# Minibinder mutations at the surface of Ppro_0022

The binder covered a patch of strands, loops and adjoining helical residues on its target, the bacterial UPF0235 protein Ppro_0022. Structures and binding outcomes alike came from computer modelling of the interface, and none was measured.

Target sequence: MNRPETSCYSVTAKGVVLNLYIQPRASKNEICGLVDNSLKLRLTSPPVDGAANKLCREFLADLLHVPKSAVEIISGETSRHKRVRIATADSDLISSRIQGLLS

Starting binder, 94 residues: SAAGELDFSPEDVRLLQGFAREFSRSPRPAAVARRWRGRFVRTLAGRAREVIAEFREAFRTYARVFRESGDRERVRALRAFIREFRREIRRARQ

Predicted structure:
């Protein structure tokens, strides 16, 4: 039915905040479901922080059909546990797209 | 707090998201903005200046989103909304 409040994202006044768990050095970029309350992503980047962050933003922007500039890492720049904000005026649409990635 | 969204109450978030949803989906965004402007002014005229500033920043964030997506009509409507909101809120607080 509805996703529980403990899902990987939350709606804010300026958009959607998404909790991520990043696994670098993968053979392809892919969504691996939830780990705790984080969306697990495997990324092809080396484990260098700048490369992983850039690819993370690009991958999410593509998946959510938003400009890359709308995706901002707001915490965890040097960590596998990251939080990103997706700036949007239509949080229902973005939330629905995130839910679609998990089904 | 420094991110600009941490000081919003759940009620304020719901208000802003209600506006954003209706404005983003309407075939007549200027009319939606005019209707909601009155509601925001009435709701916010008695609030702290810091809260009003946070709402203005949220409106600017929405304008940036539409600008980056190339939606010139909604940018124009929202910029007019922000300008008129500032003027009306100032007058209402006198």
């Amino acid at each position: 039915m509805n996703r529980p409040e403990t899902s990987c994202y939350s709606v804010t006044a300026k958009g959607v905040v998404l909790n991520l768990y990043i696994q670098p050095r993968a053979s392809k970029n892919e969504i691996c479901g939830l780990v705790d309350n984080s969306l697990k992503l495997r990324l092809t980047s080396p484990p260098v922080d700048g490369a992983a962050n850039k690819l993370c933003r690009e991958f999410l922007a593509d998946l959510l059909h938003v400009p890359k500039s709308a995706v901002e890492i707001i915490s965890g720049e040097t960590s596998r546990h990251k939080r990103v904000r997706i700036a949007t005026a239509d949080s229902d649409l973005i939330s629905s797209r995130i839910q679609g990635l998990l089904s | 707090s420094a991110a600009g969204e941490l000081d919003f109450s759940p009620e304020d978030v719901r208000l802003l998201q209600g506006f954003a949803r209706e404005f983003s989906r309407s075939p007549r965004p200027a009319a939606v903005a005019r209707r909601w402007r009155g509601r925001f002014v009435r709701t916010l005229a008695g609030r702290a200046r810091e809260v009003i500033a946070e709402f203005r920043e949220a409106f600017r964030t929405y304008a940036r989103v539409f600008r980056e997506s190339g939606d010139r009509e909604r940018v124009r409507a929202l910029r007019a909304f922000i300008r008129e909101f500032r003027r009306e809120i100032r007058r209402a607080r006198q």

Each mutant was made from the best design so far and compared with it. Target residues are labelled as such, and all others belong to the binder.

## Helix 3 and the N-terminal loop

With E to D at position 57 and T to D at position 61, both in helix 3, predicted affinity decreased, and the starting design was retained. Neither design could be placed reliably on the target, so contacts offered no explanation.

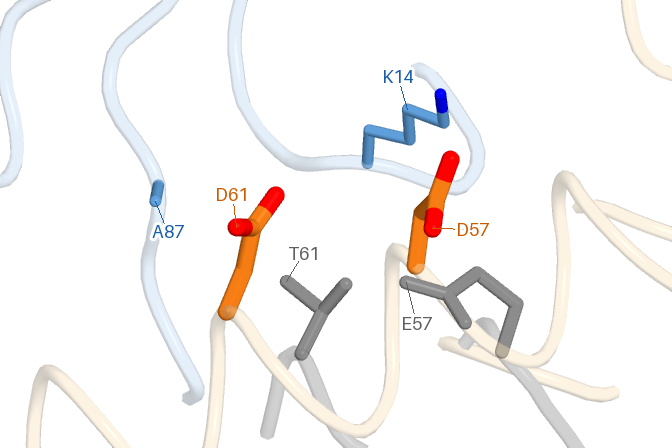
Positions 57 (E to D) and 61 (T to D) with target K14 and A87, showing old side chains in gray, new ones in orange and target residues in blue. Only one of the repeated predictions is pictured each time, with dashes for its possible hydrogen bonds; some don't hold up in repeat predictions, and the text doesn't count them.

Following F to L at position 8, in the N-terminal loop, the target was predicted to be bound better, and the mutation was kept. The binder now took a defined position, with L8 just grazing target A13. The smaller, nonaromatic side chain may have fitted more easily, although so faint a contact explained little.

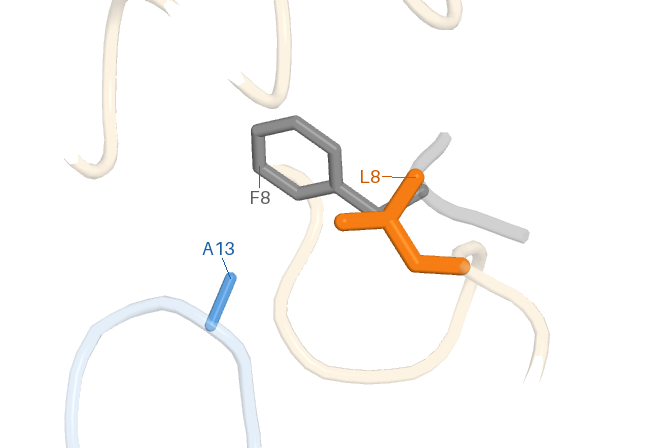
F to L at position 8, with target A13.

In the mutant with F to R at position 66, modelled recognition was far poorer. F66, in helix 3, had rested against target A89, whereas the mutant had no dependable placement. A charged group was probably ill suited to that nonpolar contact, and F66 stayed.

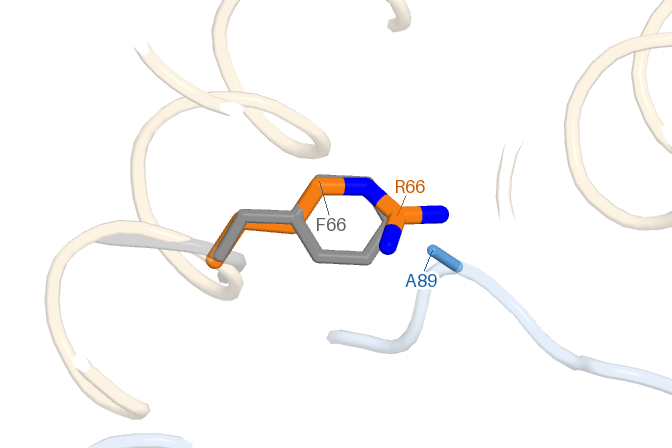
F to R at position 66, with target A89.

Set against the best design so far, the mutant with V to M at position 65 was far inferior in predicted binding and was dropped. V65, in helix 3, had lain against target A87 and T88. With methionine no clear binding mode remained, suggesting too little room for a longer side chain.

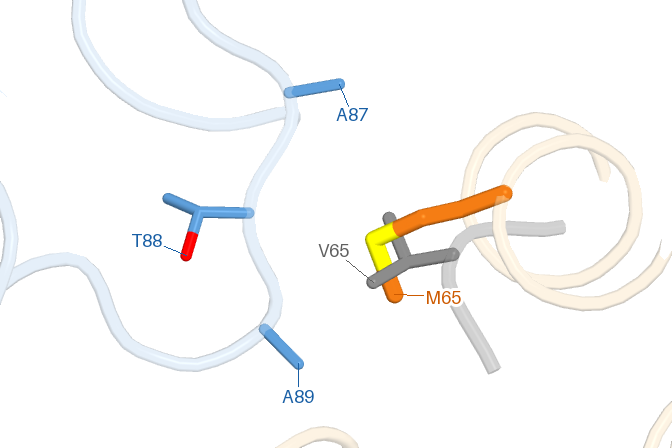
V to M at position 65, with target A87, T88 and A89.

When G to S at position 4 accompanied V to A at position 65, expected affinity fell, and neither was kept. In the loop, S4 brushed target K14, where glycine had made no lasting contact. A65 held target T88 but lost target A87, while E57 gained contact with target K14 and T61 with target A87. Alanine may have underfilled the valine site, though its effect was not isolated.

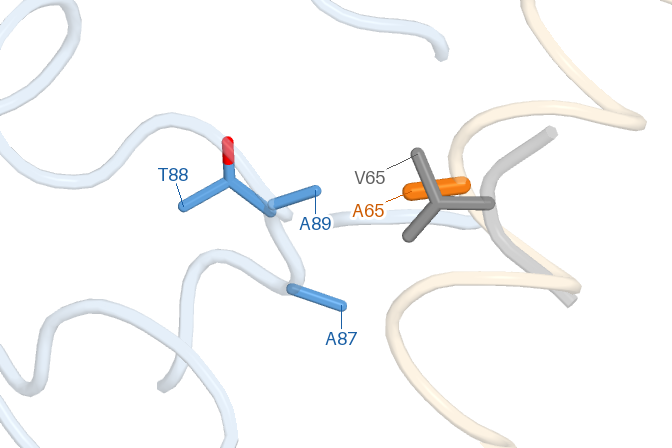
V to A at position 65, with target A87, T88 and A89.

After T to W at position 61, the target was predicted to be bound far worse, so threonine remained. T61 had sat against target K14, but the mutant could not be positioned with confidence. The indole ring was probably too bulky for this site.

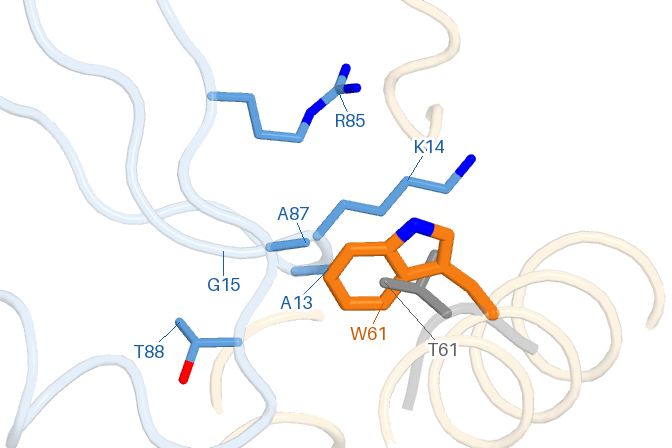
T to W at position 61, with target residues including K14, R85 and A87.

## Helix 1 and the charged contacts

In the mutant with A to M at position 2 and L to G at position 16, computed recognition was better, and both were carried forward. Position 2, in the loop, made no persistent contact either way, and glycine gave up the contact of L16 with target A13. Its helix 1 neighbour Q17 stopped packing against target V11 but gained hydrogen bonds to target S91 and to the backbones of target A13 and S91. Removing leucine may have let the helix settle differently, but neither mutation was tested alone.

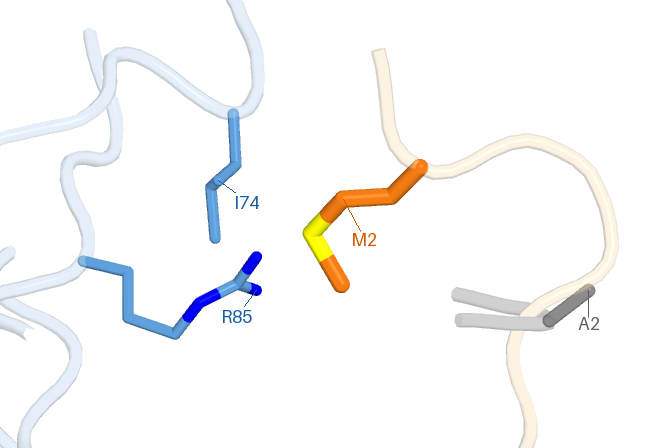
A to M at position 2, with target I74 and R85 and the old binder overlaid on the new pose.

Compared with the best design so far, the mutant with E to Y at position 5 and E to K at position 54 was far inferior in modelled binding and was discarded. E5 in the loop had formed a salt bridge with target R85, and E54 in helix 3 another with target K14. The mutant lacked a reliable placement, plausibly because one complementary charge was removed and the other reversed.

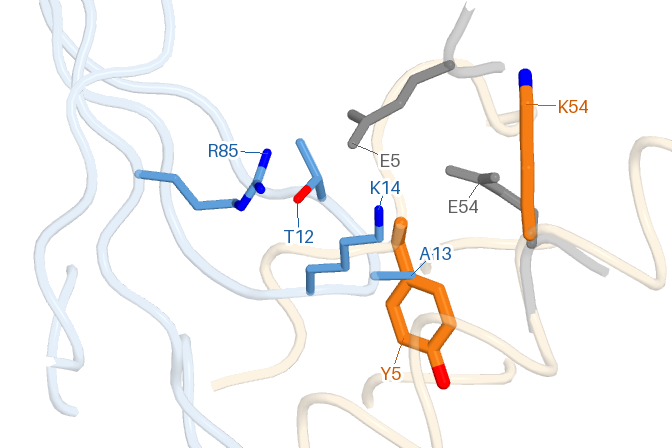
Positions 5 (E to Y) and 54 (E to K), overlaid on the earlier pose, with target T12, A13, K14 and R85.

## Side chains along helices 3 and 1

With R to K at position 64 and F to L at position 66, predicted affinity dropped sharply, and the pair was set aside. R64 had only skimmed target A87, while F66 had packed against target A89; the mutant had no settled orientation. Both mutations conserved chemical class, so side-chain shape probably mattered at one or both sites.

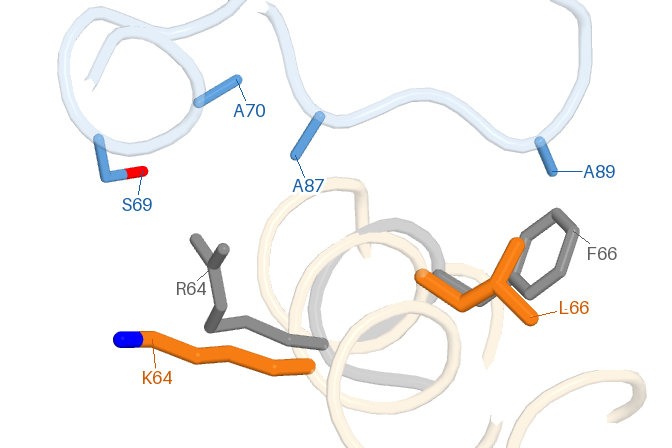
Positions 64 (R to K) and 66 (F to L), overlaid on the earlier pose, with target S69, A70, A87 and A89.

Following R to L at position 60 and A to L at position 63, the target was expected to be bound better, and both leucines were kept. Neither helix 3 position engaged the target consistently before or after, so contacts did not explain the gain. An effect on the binder's own fold was possible.

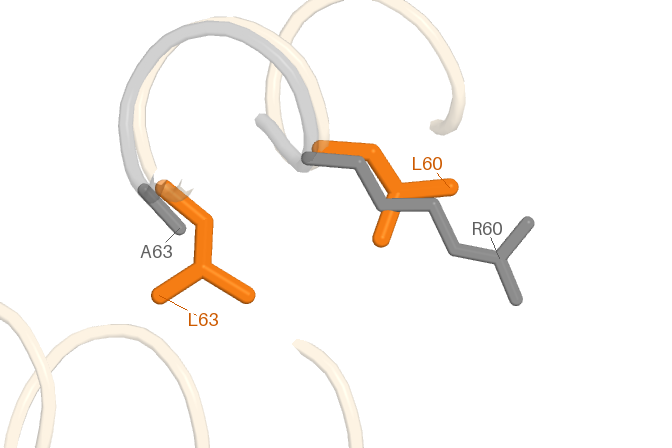
Positions 60 (R to L) and 63 (A to L), with no target residue near enough to draw.

In the mutant with G to A at position 16, predicted recognition improved, and alanine was adopted. A16 reached target A13, which glycine had not, although Q17 lost its packing against target S91. A methyl group probably supplied contact with little bulk, and alanine also favors a helix more than glycine does.

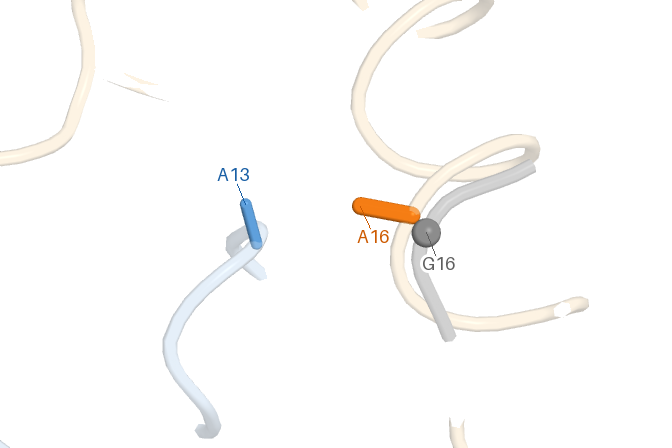
G to A at position 16, with target A13.

Against the best design so far, the mutant with Q to M at position 17 and F to K at position 66 proved far inferior in computed binding and was not kept. Q17 had lain against target V11 and A13 and hydrogen-bonded to target S91 and the backbone of target A13, while F66 had met target A89. No trustworthy placement remained. Methionine lacked the amide for those bonds and lysine put charge at a nonpolar contact, so either could have contributed.

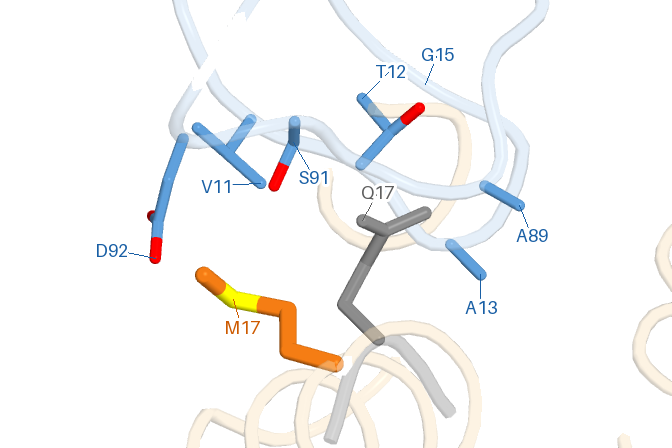
Q to M at position 17, overlaid on the earlier pose, with target residues including V11, A13 and S91.

## The rim and centre of the interface

With L to M at position 6 and E to Y at position 68, predicted affinity stayed about level, and neither was adopted. M6 lost the leucine's contact with target T12. In helix 3, Y68 exchanged a hydrogen bond to target S69 for packing against target P67 and S69, while R21 gained a backbone-to-backbone hydrogen bond with target A89. Gains and losses may have cancelled.

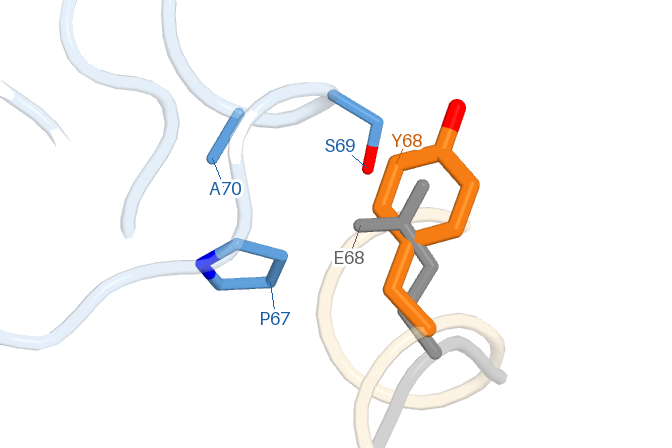
E to Y at position 68, with target P67, S69 and A70.

After W to E at position 36 and V to A at position 65, the target was predicted to be bound worse, and the mutant was dropped. Position 36, in helix 2, had no regular target contact in either form, while A65 lost the valine's contacts with target A87 and T88. Alanine again seemed too small, although losing tryptophan could also have disturbed the fold.

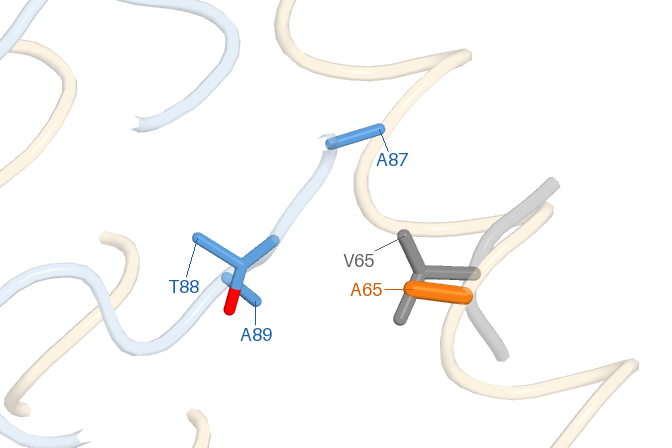
V to A at position 65, with target A87, T88 and A89.

In the mutant with L to R at position 60 and Y to Q at position 62, modelled recognition was far poorer, and neither was retained. Position 60 still made no sustained contact. Y62 had packed against target A13 and A89 and hydrogen-bonded to the backbone of the former. Q62 still met target A89 but bonded to the backbone of target T88 instead, and A20 lost contact with target A89. The ring probably helped span the two target loops, though restoring R60 may have added to the loss.

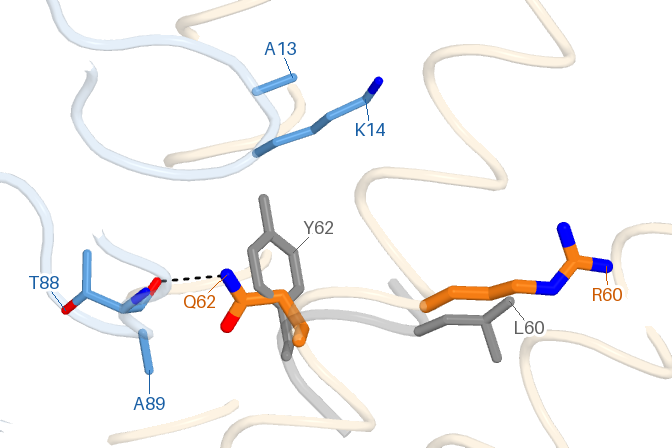
Positions 60 (L to R) and 62 (Y to Q), with target A13, K14, T88 and A89.

Beside the best design so far, the mutant with L to Q at position 8 and A to L at position 58 was far inferior in predicted binding and was discarded. Q8 lost the light touch on target A13. In helix 3, L58 kept the alanine's contact with target A13 and added target K14, and M2 reached target I74. However, V13, T61 and Y62 lost their packing against target V11, A87 and A13, respectively. The larger residue at 58 may have wedged the surfaces apart, although the polar Q8 could also have mattered.

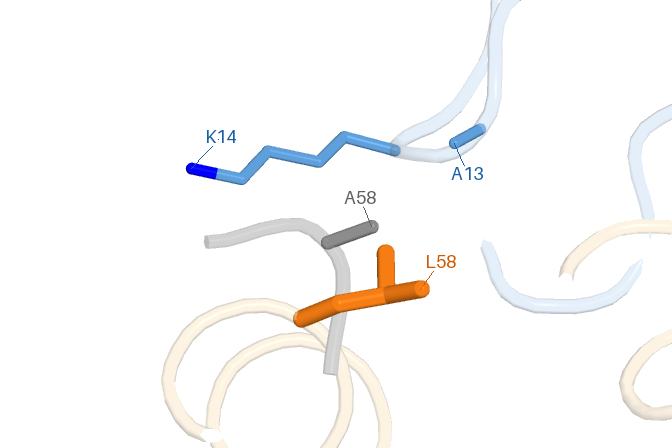
A to L at position 58, with target A13 and K14.

With S to Q at position 1, expected affinity was essentially unchanged, and serine stayed. Neither terminal residue held a contact with the target. Q17 gained packing against target S91 and R21 a backbone hydrogen bond with target A89, without evident benefit.

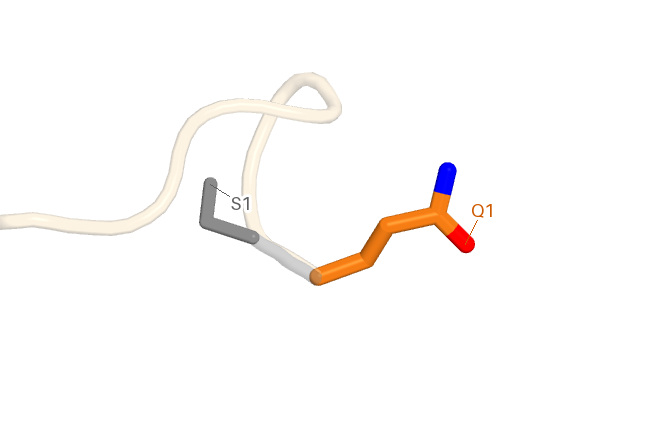
S to Q at position 1, with the old binder overlaid on the new pose and no target residue near enough to draw.

## The interface as a whole

The best design overall carried M2, L8, A16, L60 and L63, and its predicted binding was far better than that of the starting design.

Final sequence: SMAGELDLSPEDVRLAQGFAREFSRSPRPAAVARRWRGRFVRTLAGRAREVIAEFREAFLTYLRVFRESGDRERVRALRAFIREFRREIRRARQ

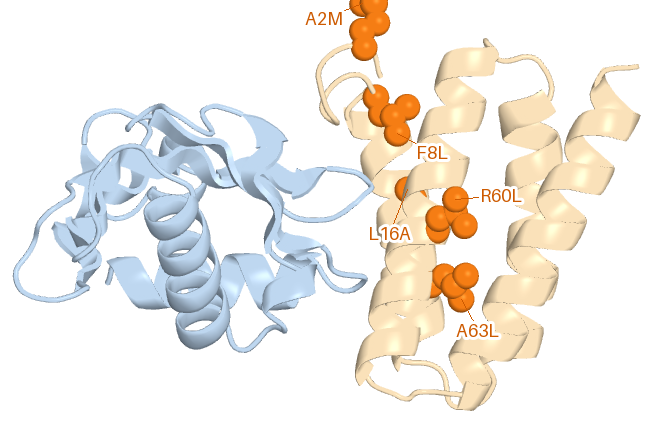
The final complex, with the target pale blue, the binder pale orange and side chains that differ from the start as orange spheres.

The predictions favored a close, largely nonpolar fit of helices 1 and 3 around target A13 and A89. This meant small residues at 16, 20 and 58, compact branched ones at 61 and 65, and aromatic ones at 62 and 66, with L6 and V13 lying against the strand at target V11 and T12. Leucine was preferred to phenylalanine at 8, and leucines at 60 and 63 were favored as a pair despite lacking steady target contact.

The favored design also supplied hydrogen bonds from Q17 and Y62 to the backbone of target A13, from Q17 to target S91, and from E68 to target S69. Its charges complemented the surface, pairing E5 with target R85, R21 with target D92, and R25 with target D90.

The predictions disfavored a bulky ring at 61, a longer side chain at 65 and positive charge at 66. On the less certain evidence of paired mutations, they also argued against leucine at 16 or 58, alanine at 65, and the loss of the Q17 amide, the Y62 ring or the acidic residues at 5 and 54.